Side-chain swaps in a minibinder against a YbaK domain protein

The target was a YbaK/aminoacyl-tRNA synthetase-associated domain-containing protein from Gammaproteobacteria.

Target sequence: MSLHARNLALLEEHAIAYREVSHEAVLDYPTAHVVRQRFGLRGVESKSLFLRLKDGTYAMLVTLEGARADWSQLKALLGTRPSVASDEELVRLTGCVPQCACPLGHAEDIVLLVDEAIFRHDYLIYSPGPPERTLEVATADLARLLPQLPNRVLHYRSG

Starting minibinder sequence: VNRPEFVFRYPVVLQELLPEARRWAAEVADRARREGKEVRVEEFLQPSLGGGAPPVIVVRVTI

Backbone model:
Amino acid sequence: MSLHARNLALLEEHAIAYREVSHEAVLDYPTAHVVRQRFGLRGVESKSLFLRLKDGTYAMLVTLEGARADWSQLKALLGTRPSVASDEELVRLTGCVPQCACPLGHAEDIVLLVDEAIFRHDYLIYSPGPPERTLEVATADLARLLPQLPNRVLHYRSG
Amino acid sequence: VNRPEFVFRYPVVLQELLPEARRWAAEVADRARREGKEVRVEEFLQPSLGGGAPPVIVVRVTI
Repeated sequence: MSLHARNLALLEEHAIAYREVSHEAVLDYPTAHVVRQRFGLRGVESKSLFLRLKDGTYAMLVTLEGARADWSQLKALLGTRPSVASDEELVRLTGCVPQCACPLGHAEDIVLLVDEAIFRHDYLIYSPGPPERTLEVATADLARLLPQLPNRVLHYRSG
Repeated sequence: VNRPEFVFRYPVVLQELLPEARRWAAEVADRARREGKEVRVEEFLQPSLGGGAPPVIVVRVTI
């Protein structure tokens, strides 16, 4: 099952409504903003960063557009300071496209660090894998989904 | 493949979302028509991609 199909199935298994739009490839925020405006999406743009830990494990930081990673907080939450995983690691371990990291649908051994700032907004916009697809989901529904994931979920606070 | 699709998908148990889906579809369709584009709007029921989950209602706009 593709990363895209896993993401849609994940939402539907949990009775979560979503909007999906198809478009040209989005690999930067200016293009993402054009898509957002074109399709009348209401959500805030997400940012996902794939991290490698020294013990050979991985984490996905899910935060908002424009947020800078707080590396000391990441160290405290993870127990060690992570580094940004390579594009090769991202593709191989998650099936994401470089510059288009998907926040959800990952193997259970990938830790999720989810920015609490997301939940100050009503909707989140994110990629389900393909750069030509965009999802919009209510953040209240994502808050309900996260505790049901097999992944370890840690709460992160930008800011 | 190159025709944009705008899809609102939700499980049939949340059918109260249908008015919102229709409003969104109308907005997308109206915008495309003002640009001189042909638009198709569809509503239909489809099996869920999540095995064992209830069917989903799909509201789809194709440009």

Every structure and every change in binding described here was predicted by computation, and none was measured.

1. Phe6Tyr, Leu14Arg and Leu49Ile in the binder were expected to raise affinity for the target greatly. On the first strand, Phe6 had rested against target Val21 and Phe39; tyrosine met His23, Arg38 and Phe39 and hydrogen-bonded to Glu24. In the loops, Arg14 turned a glancing contact with target Ala15 into a hydrogen bond to its backbone, and Ile49 added target Ala5 to leucine's contacts. Two hydrogen bonds were lost elsewhere. No single swap could be credited, and all three went into the working design.

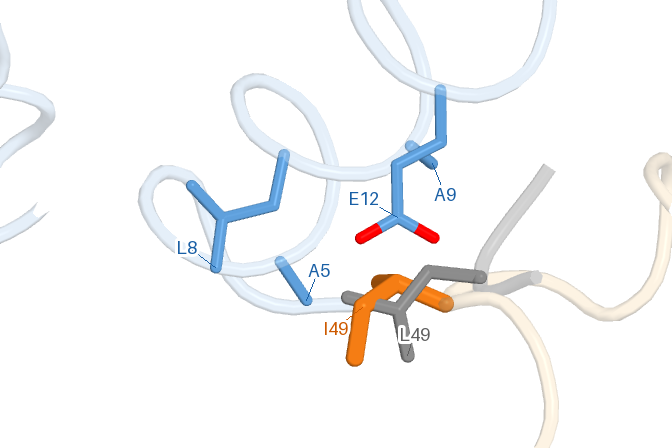
Leu49Ile beside target Ala5, Leu8, Ala9 and Glu12, with the old side chain gray, the new one orange and the target's residues blue. Each close-up shows one of several predicted models, with close polar atoms joined by dashes; only those that persist from model to model count as bonds in the text.

2. In this binder, Ile49Leu, Gly50Ala and Val56Leu did not appreciably alter predicted binding. Leu49 lost touch with target Ala5, while its loop neighbor Ala50 settled against target Ala9, Glu12 and Glu13. On the third strand, Leu56 reached target Glu12, which the shorter valine had not held. The added contact with this target helix brought no net gain, and the swaps were dropped.

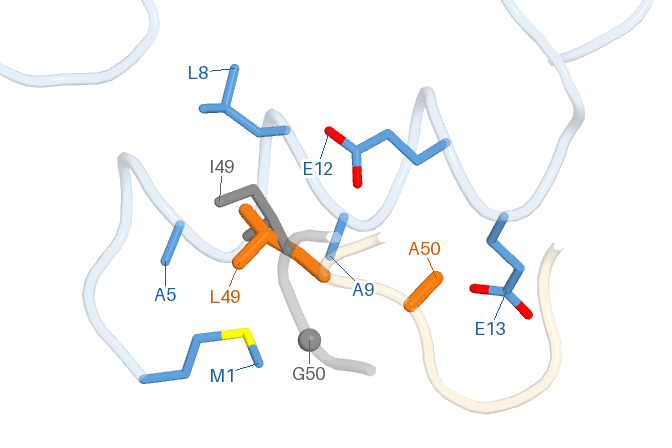
Ile49Leu and Gly50Ala with target Met1, Ala5, Leu8, Ala9, Glu12 and Glu13.

3. With Tyr6Ala, Ile49Leu and Val56Leu, the modelled interface was likely better than that of the working design. Of tyrosine's partners, Ala6 kept only target Phe39, but binder Trp24 gained contact with target Val21 and a hydrogen bond to the Phe39 backbone. Leu49 again lost target Ala5, and Leu56 again reached Glu12. Since both leucines had appeared in design 2 without benefit, the smaller residue 6 may have helped by letting the tryptophan settle. This became the working design.

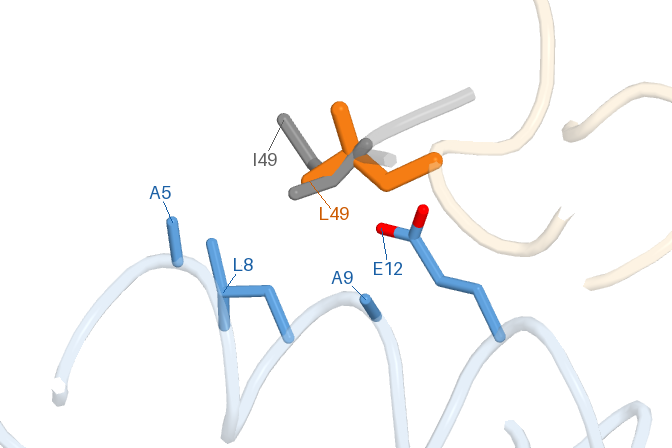
Ile49Leu with target Ala5, Leu8, Ala9 and Glu12.

4. Carrying Val1Leu, Val7Asp and Glu20Trp, the binder was predicted to bind much like the working design, which stayed in place. Residue 1 hardly engaged the target in either form. Asp7 kept the first strand's backbone hydrogen bond to target Glu20, a bond that needs no particular side chain. On the binder's helix, Trp20 traded salt bridges with target Arg19 and Arg42 for packing against Arg19 and Tyr123, perhaps an even exchange.

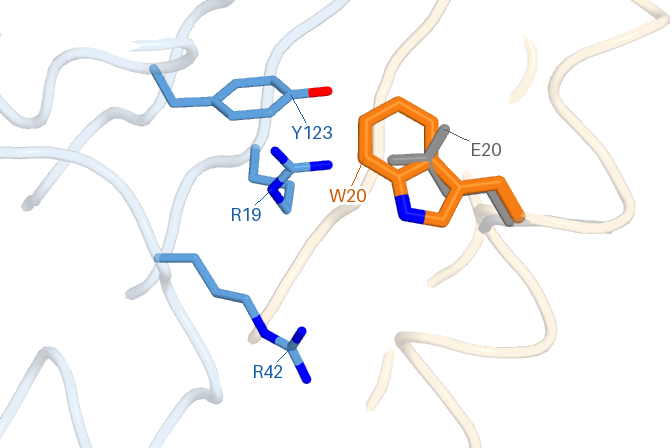
Binder Glu20Trp with target Arg19, Arg42 and Tyr123.

5. Glu5Leu, Val7Ser and Phe8Tyr in the binder's first strand were expected to leave affinity intact. Leu5 and Ser7 preserved the backbone pairing with target Ser22 and Glu20, and Leu5 also met target Phe39. Tyr8 lay against target Arg19, as phenylalanine had. Pairing through the main chain probably explained this tolerance. The swaps were not kept.

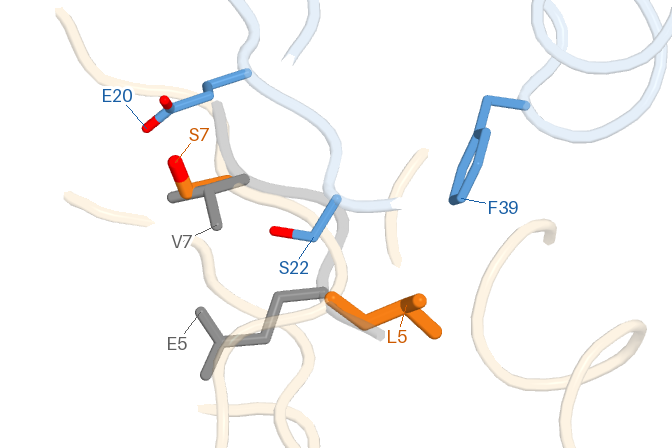
Glu5Leu and Val7Ser with target Glu20, Ser22 and Phe39.

6. In this binder, Ala6Gly, Ala53Ile and Leu56Ala made little difference to computed binding. Without a methyl group, Gly6 only grazed target Phe39. Ala56 fell short of target Glu12, while Ile53, in the loop, added that residue to its contact with Glu13. Either these contacts mattered little or the gains offset the losses, and the working design stood.

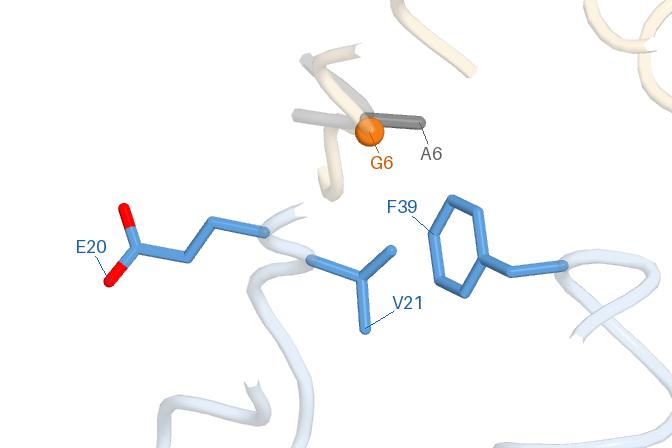
Ala6Gly with target Glu20, Val21 and Phe39.

7. With Glu5Tyr, Ala6Glu and Val28Leu, the modelled interface was likely far worse than that of the working design. Tyr5 lost the backbone pairing with target Ser22. Glu6 formed a salt bridge with target Arg38 but sat near the like charge of Glu24, while Leu28 on the helix kept valine's contact with target Phe39. The binder shifted: its Val7 paired with target Ser22 instead of Glu20, and its Arg9 lost the hydrogen bonds to target Tyr18. That slipped strand plausibly caused the drop, though no one swap could be blamed. All were discarded.

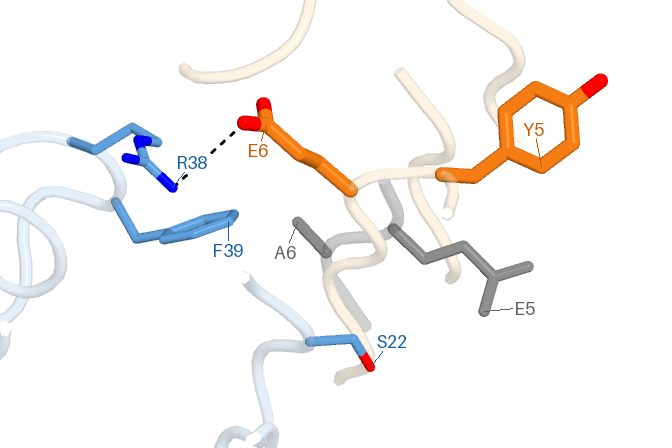
Ala6Glu and Glu5Tyr with target Ser22, Arg38 and Phe39, the old binder overlaid on the new pose.

8. Carrying Leu17Met, Glu20Ser and Ser48Thr, the binder was probably no different from the working design in predicted affinity. On the helix, Met17 made fuller contact with target Ala17, while Ser20 gave up the salt bridges to target Arg19 and Arg42. In the loop, Thr48 leaned on target Glu12. The bridges therefore looked dispensable, at least alongside this extra packing. Nothing was carried forward.

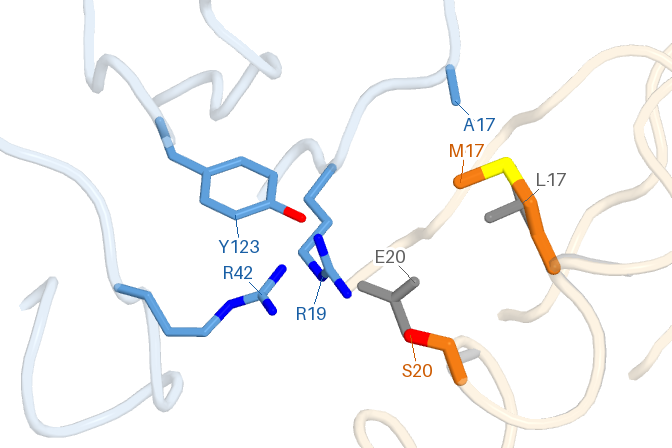
Binder Glu20Ser and Leu17Met with target Ala17, Arg19, Arg42 and Tyr123.

9. Tyr10Trp, Trp24Gln and Gly50Asn in the binder were expected to lower affinity sharply. From the helix, Trp24 had nestled against target Arg19, Val21 and Leu41 and hydrogen-bonded to the Phe39 backbone; glutamine merely brushed Arg19 and Arg42. Strand residue 10 moved from target Ala17 to Arg19, and Asn50 bonded to the backbone of target Ala9. The binder shifted and its strand pairing slipped again. Losing the broad indole ring was a plausible cause, though it was not tested alone, and the design was set aside.

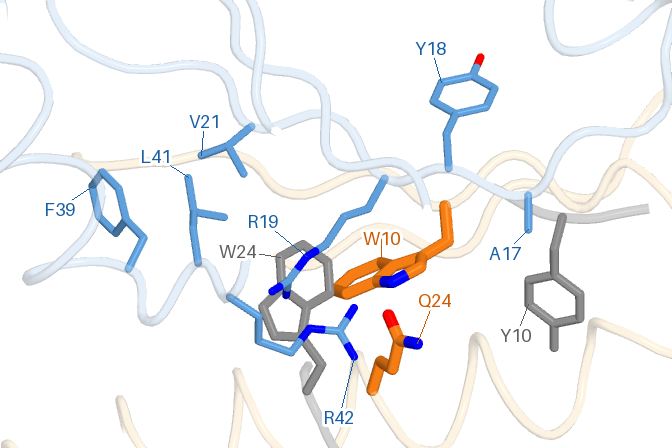
Trp24Gln and Tyr10Trp with target Ala17, Tyr18, Arg19, Val21, Phe39, Leu41 and Arg42.

10. In this binder, Pro4Ala, Val7Ser and Tyr10Phe left predicted binding about where it was. Ala4, like proline, only skimmed target Ser22, and Ser7 held the backbone bond to target Glu20. Phe10 covered target Ala17 as tyrosine had, suggesting that the hydroxyl contributed little. The working design was unchanged.

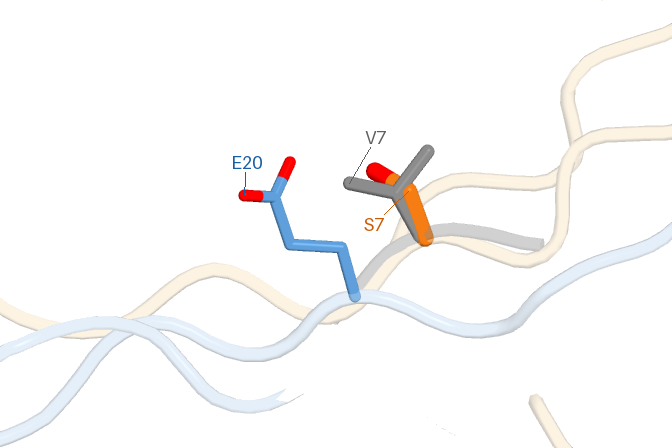
Val7Ser with target Glu20.

11. With Val7Asp, Leu17Ala and Glu35Arg, the modelled interface was likely on a par with that of the working design. Asp7 again kept its backbone pairing, and Ala17 lost only a faint contact with target Ala17. Farther along the helix, Arg35 reached target Arg38 where glutamate had made no lasting contact, but this put two positive charges together, and binder Arg31 lost its bond to the Arg38 backbone. These changes apparently cost little overall, and none was kept.

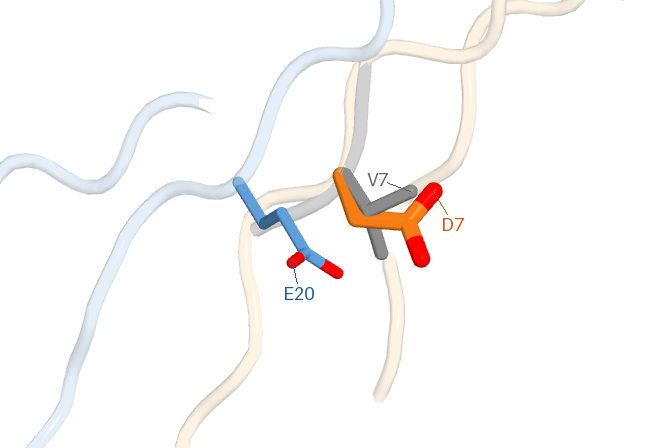
Val7Asp with target Glu20.

12. Carrying Val7Met, Arg9Met and Glu20Arg, the binder was predicted to be weaker than the working design. Both methionines kept the strand's backbone bonds, but Met9 lost arginine's additional hydrogen bond to target Tyr18 and its salt bridge with target Glu20. Binder Arg20 hydrogen-bonded to target Tyr123, yet placed a positive charge beside target Arg19. Because tryptophan and serine had been tolerated at position 20, repulsion seemed a likelier problem there than the missing glutamate, although the methionines could have contributed. The swaps were rejected.

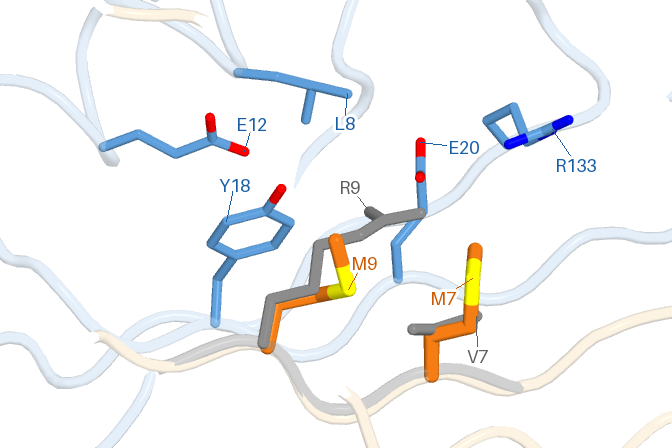
Arg9Met and Val7Met with target Leu8, Glu12, Tyr18, Glu20 and Arg133.

13. Pro4Glu, Gly50Ala and Gly52Ser in the binder's loops were expected to leave affinity essentially intact. Glu4 gained a salt bridge with target Arg38 and contact with Phe39, but also approached the negative Glu24. Ala50 fitted more closely than glycine against target Ala9, Glu12 and Glu13, while binder Leu49 stopped packing against Glu12. Residue 52 still had no stable partner. Gains and losses may have cancelled, and the working design remained.

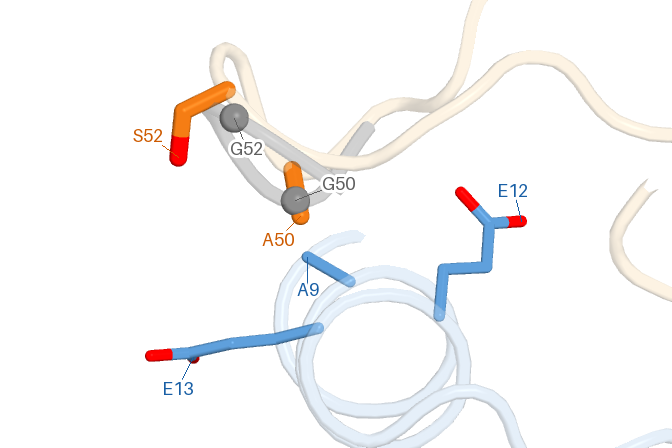
Gly50Ala and Gly52Ser with target Ala9, Glu12 and Glu13.

14. In this binder, Ala6His, Val7His and Leu49Met did not noticeably change computed binding. His6 reached beyond target Phe39 to Val21 and Ser22, hydrogen-bonding to the serine's backbone, and His7 stayed paired with target Glu20. Met49 let go of the target helix, although binder Gln46 and Ala53 picked up its Glu12. Binder Trp24 also lost contact with target Val21 and Leu41. The new contacts may have compensated, but the swaps were not adopted.

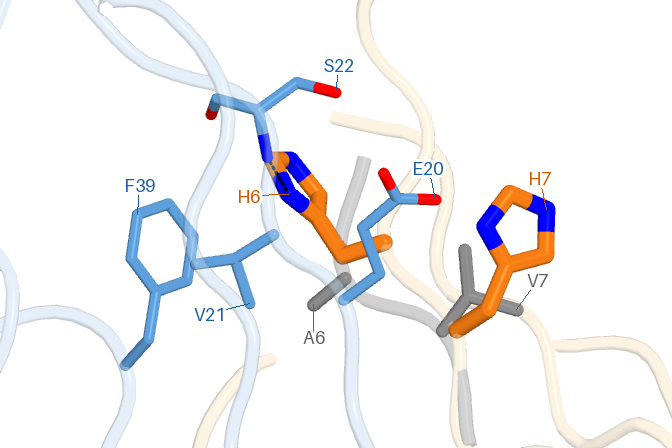
Ala6His and Val7His with target Glu20, Val21, Ser22 and Phe39.

15. With Pro4Tyr, Arg9Val and Ser48Lys, the modelled interface was likely equal to that of the working design, which was retained. Tyr4 lay against target Ser22 and His23. Lys48 found no lasting partner, and neighboring Leu49 lost several contacts with the target helix. Val9 kept the backbone pairing and packing with target Tyr18 without arginine's polar contacts. That tolerance pointed further toward Glu20Arg as the trouble in design 12.

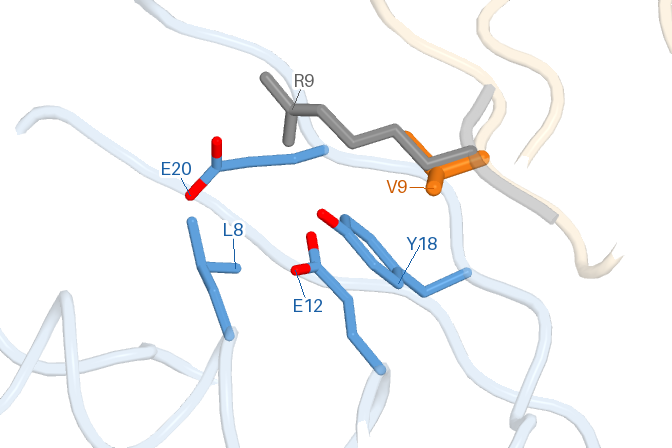
Arg9Val with target Leu8, Glu12, Tyr18 and Glu20.

16. Carrying Pro11Ile, Trp24Leu and Gly50Ile, the binder was predicted to be far weaker than the working design. Of tryptophan's partners, Leu24 kept only target Arg19, while Ile50 pressed against target Ala9, Glu12 and Glu13. Pro11 had rested on target Ala15; isoleucine, which has the backbone NH that proline lacks, paired with target Tyr18 instead. The binder shifted, and its Val7 once more moved to target Ser22. Losing the tryptophan, the proline or both may have favored this slip, and the swaps were discarded.

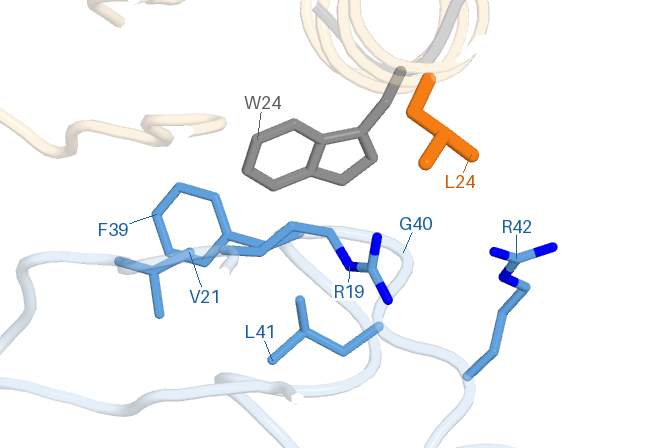
Trp24Leu with target Arg19, Val21, Phe39, Gly40, Leu41 and Arg42.

The best overall was design 3, which differed from the start by Phe6Ala, Leu14Arg and Val56Leu. Its interface was modelled with confidence, and its predicted binding was far better than that of the start.

Final sequence: VNRPEAVFRYPVVRQELLPEARRWAAEVADRARREGKEVRVEEFLQPSLGGGAPPLIVVRVTI

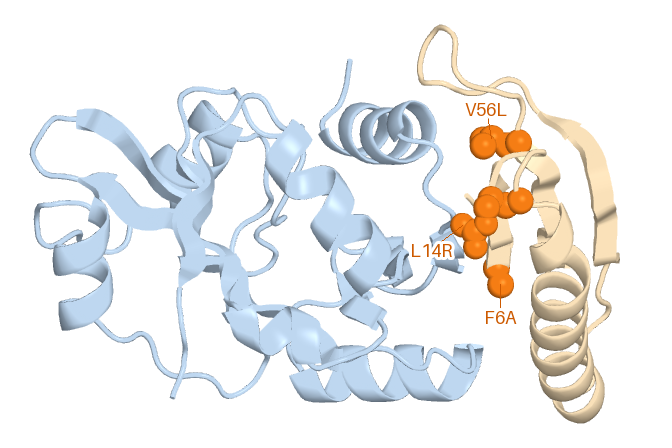
The whole final complex, with the target pale blue, the binder pale orange and the side chains that differ from the start as orange spheres.

Against this target, the predictions favored a strand whose residues 5, 7 and 9 paired through the backbone with target Ser22, Glu20 and Tyr18. Their side chains could vary widely, especially at 7, provided the alignment held; all three large losses came with a slipped strand. The best design placed aromatic rings at 8 and 10 against target Arg19 and Ala17, with proline at 11 and alanine at 6, where glycine and histidine were also tolerated.

On the binder's helix, the predictions favored tryptophan at 24, lying against target Arg19 and bonding to the Phe39 backbone, and an acidic or neutral residue at 20. Arg14 arrived with a large predicted gain but was never isolated, and the leucines at 49 and 56 met the target helix without appearing essential. The changes to avoid, each seen only alongside other swaps, were replacing Trp24 or Pro11, putting tryptophan at 10, combining Tyr5 with Glu6, and setting a positive charge at 20 beside the target's arginines.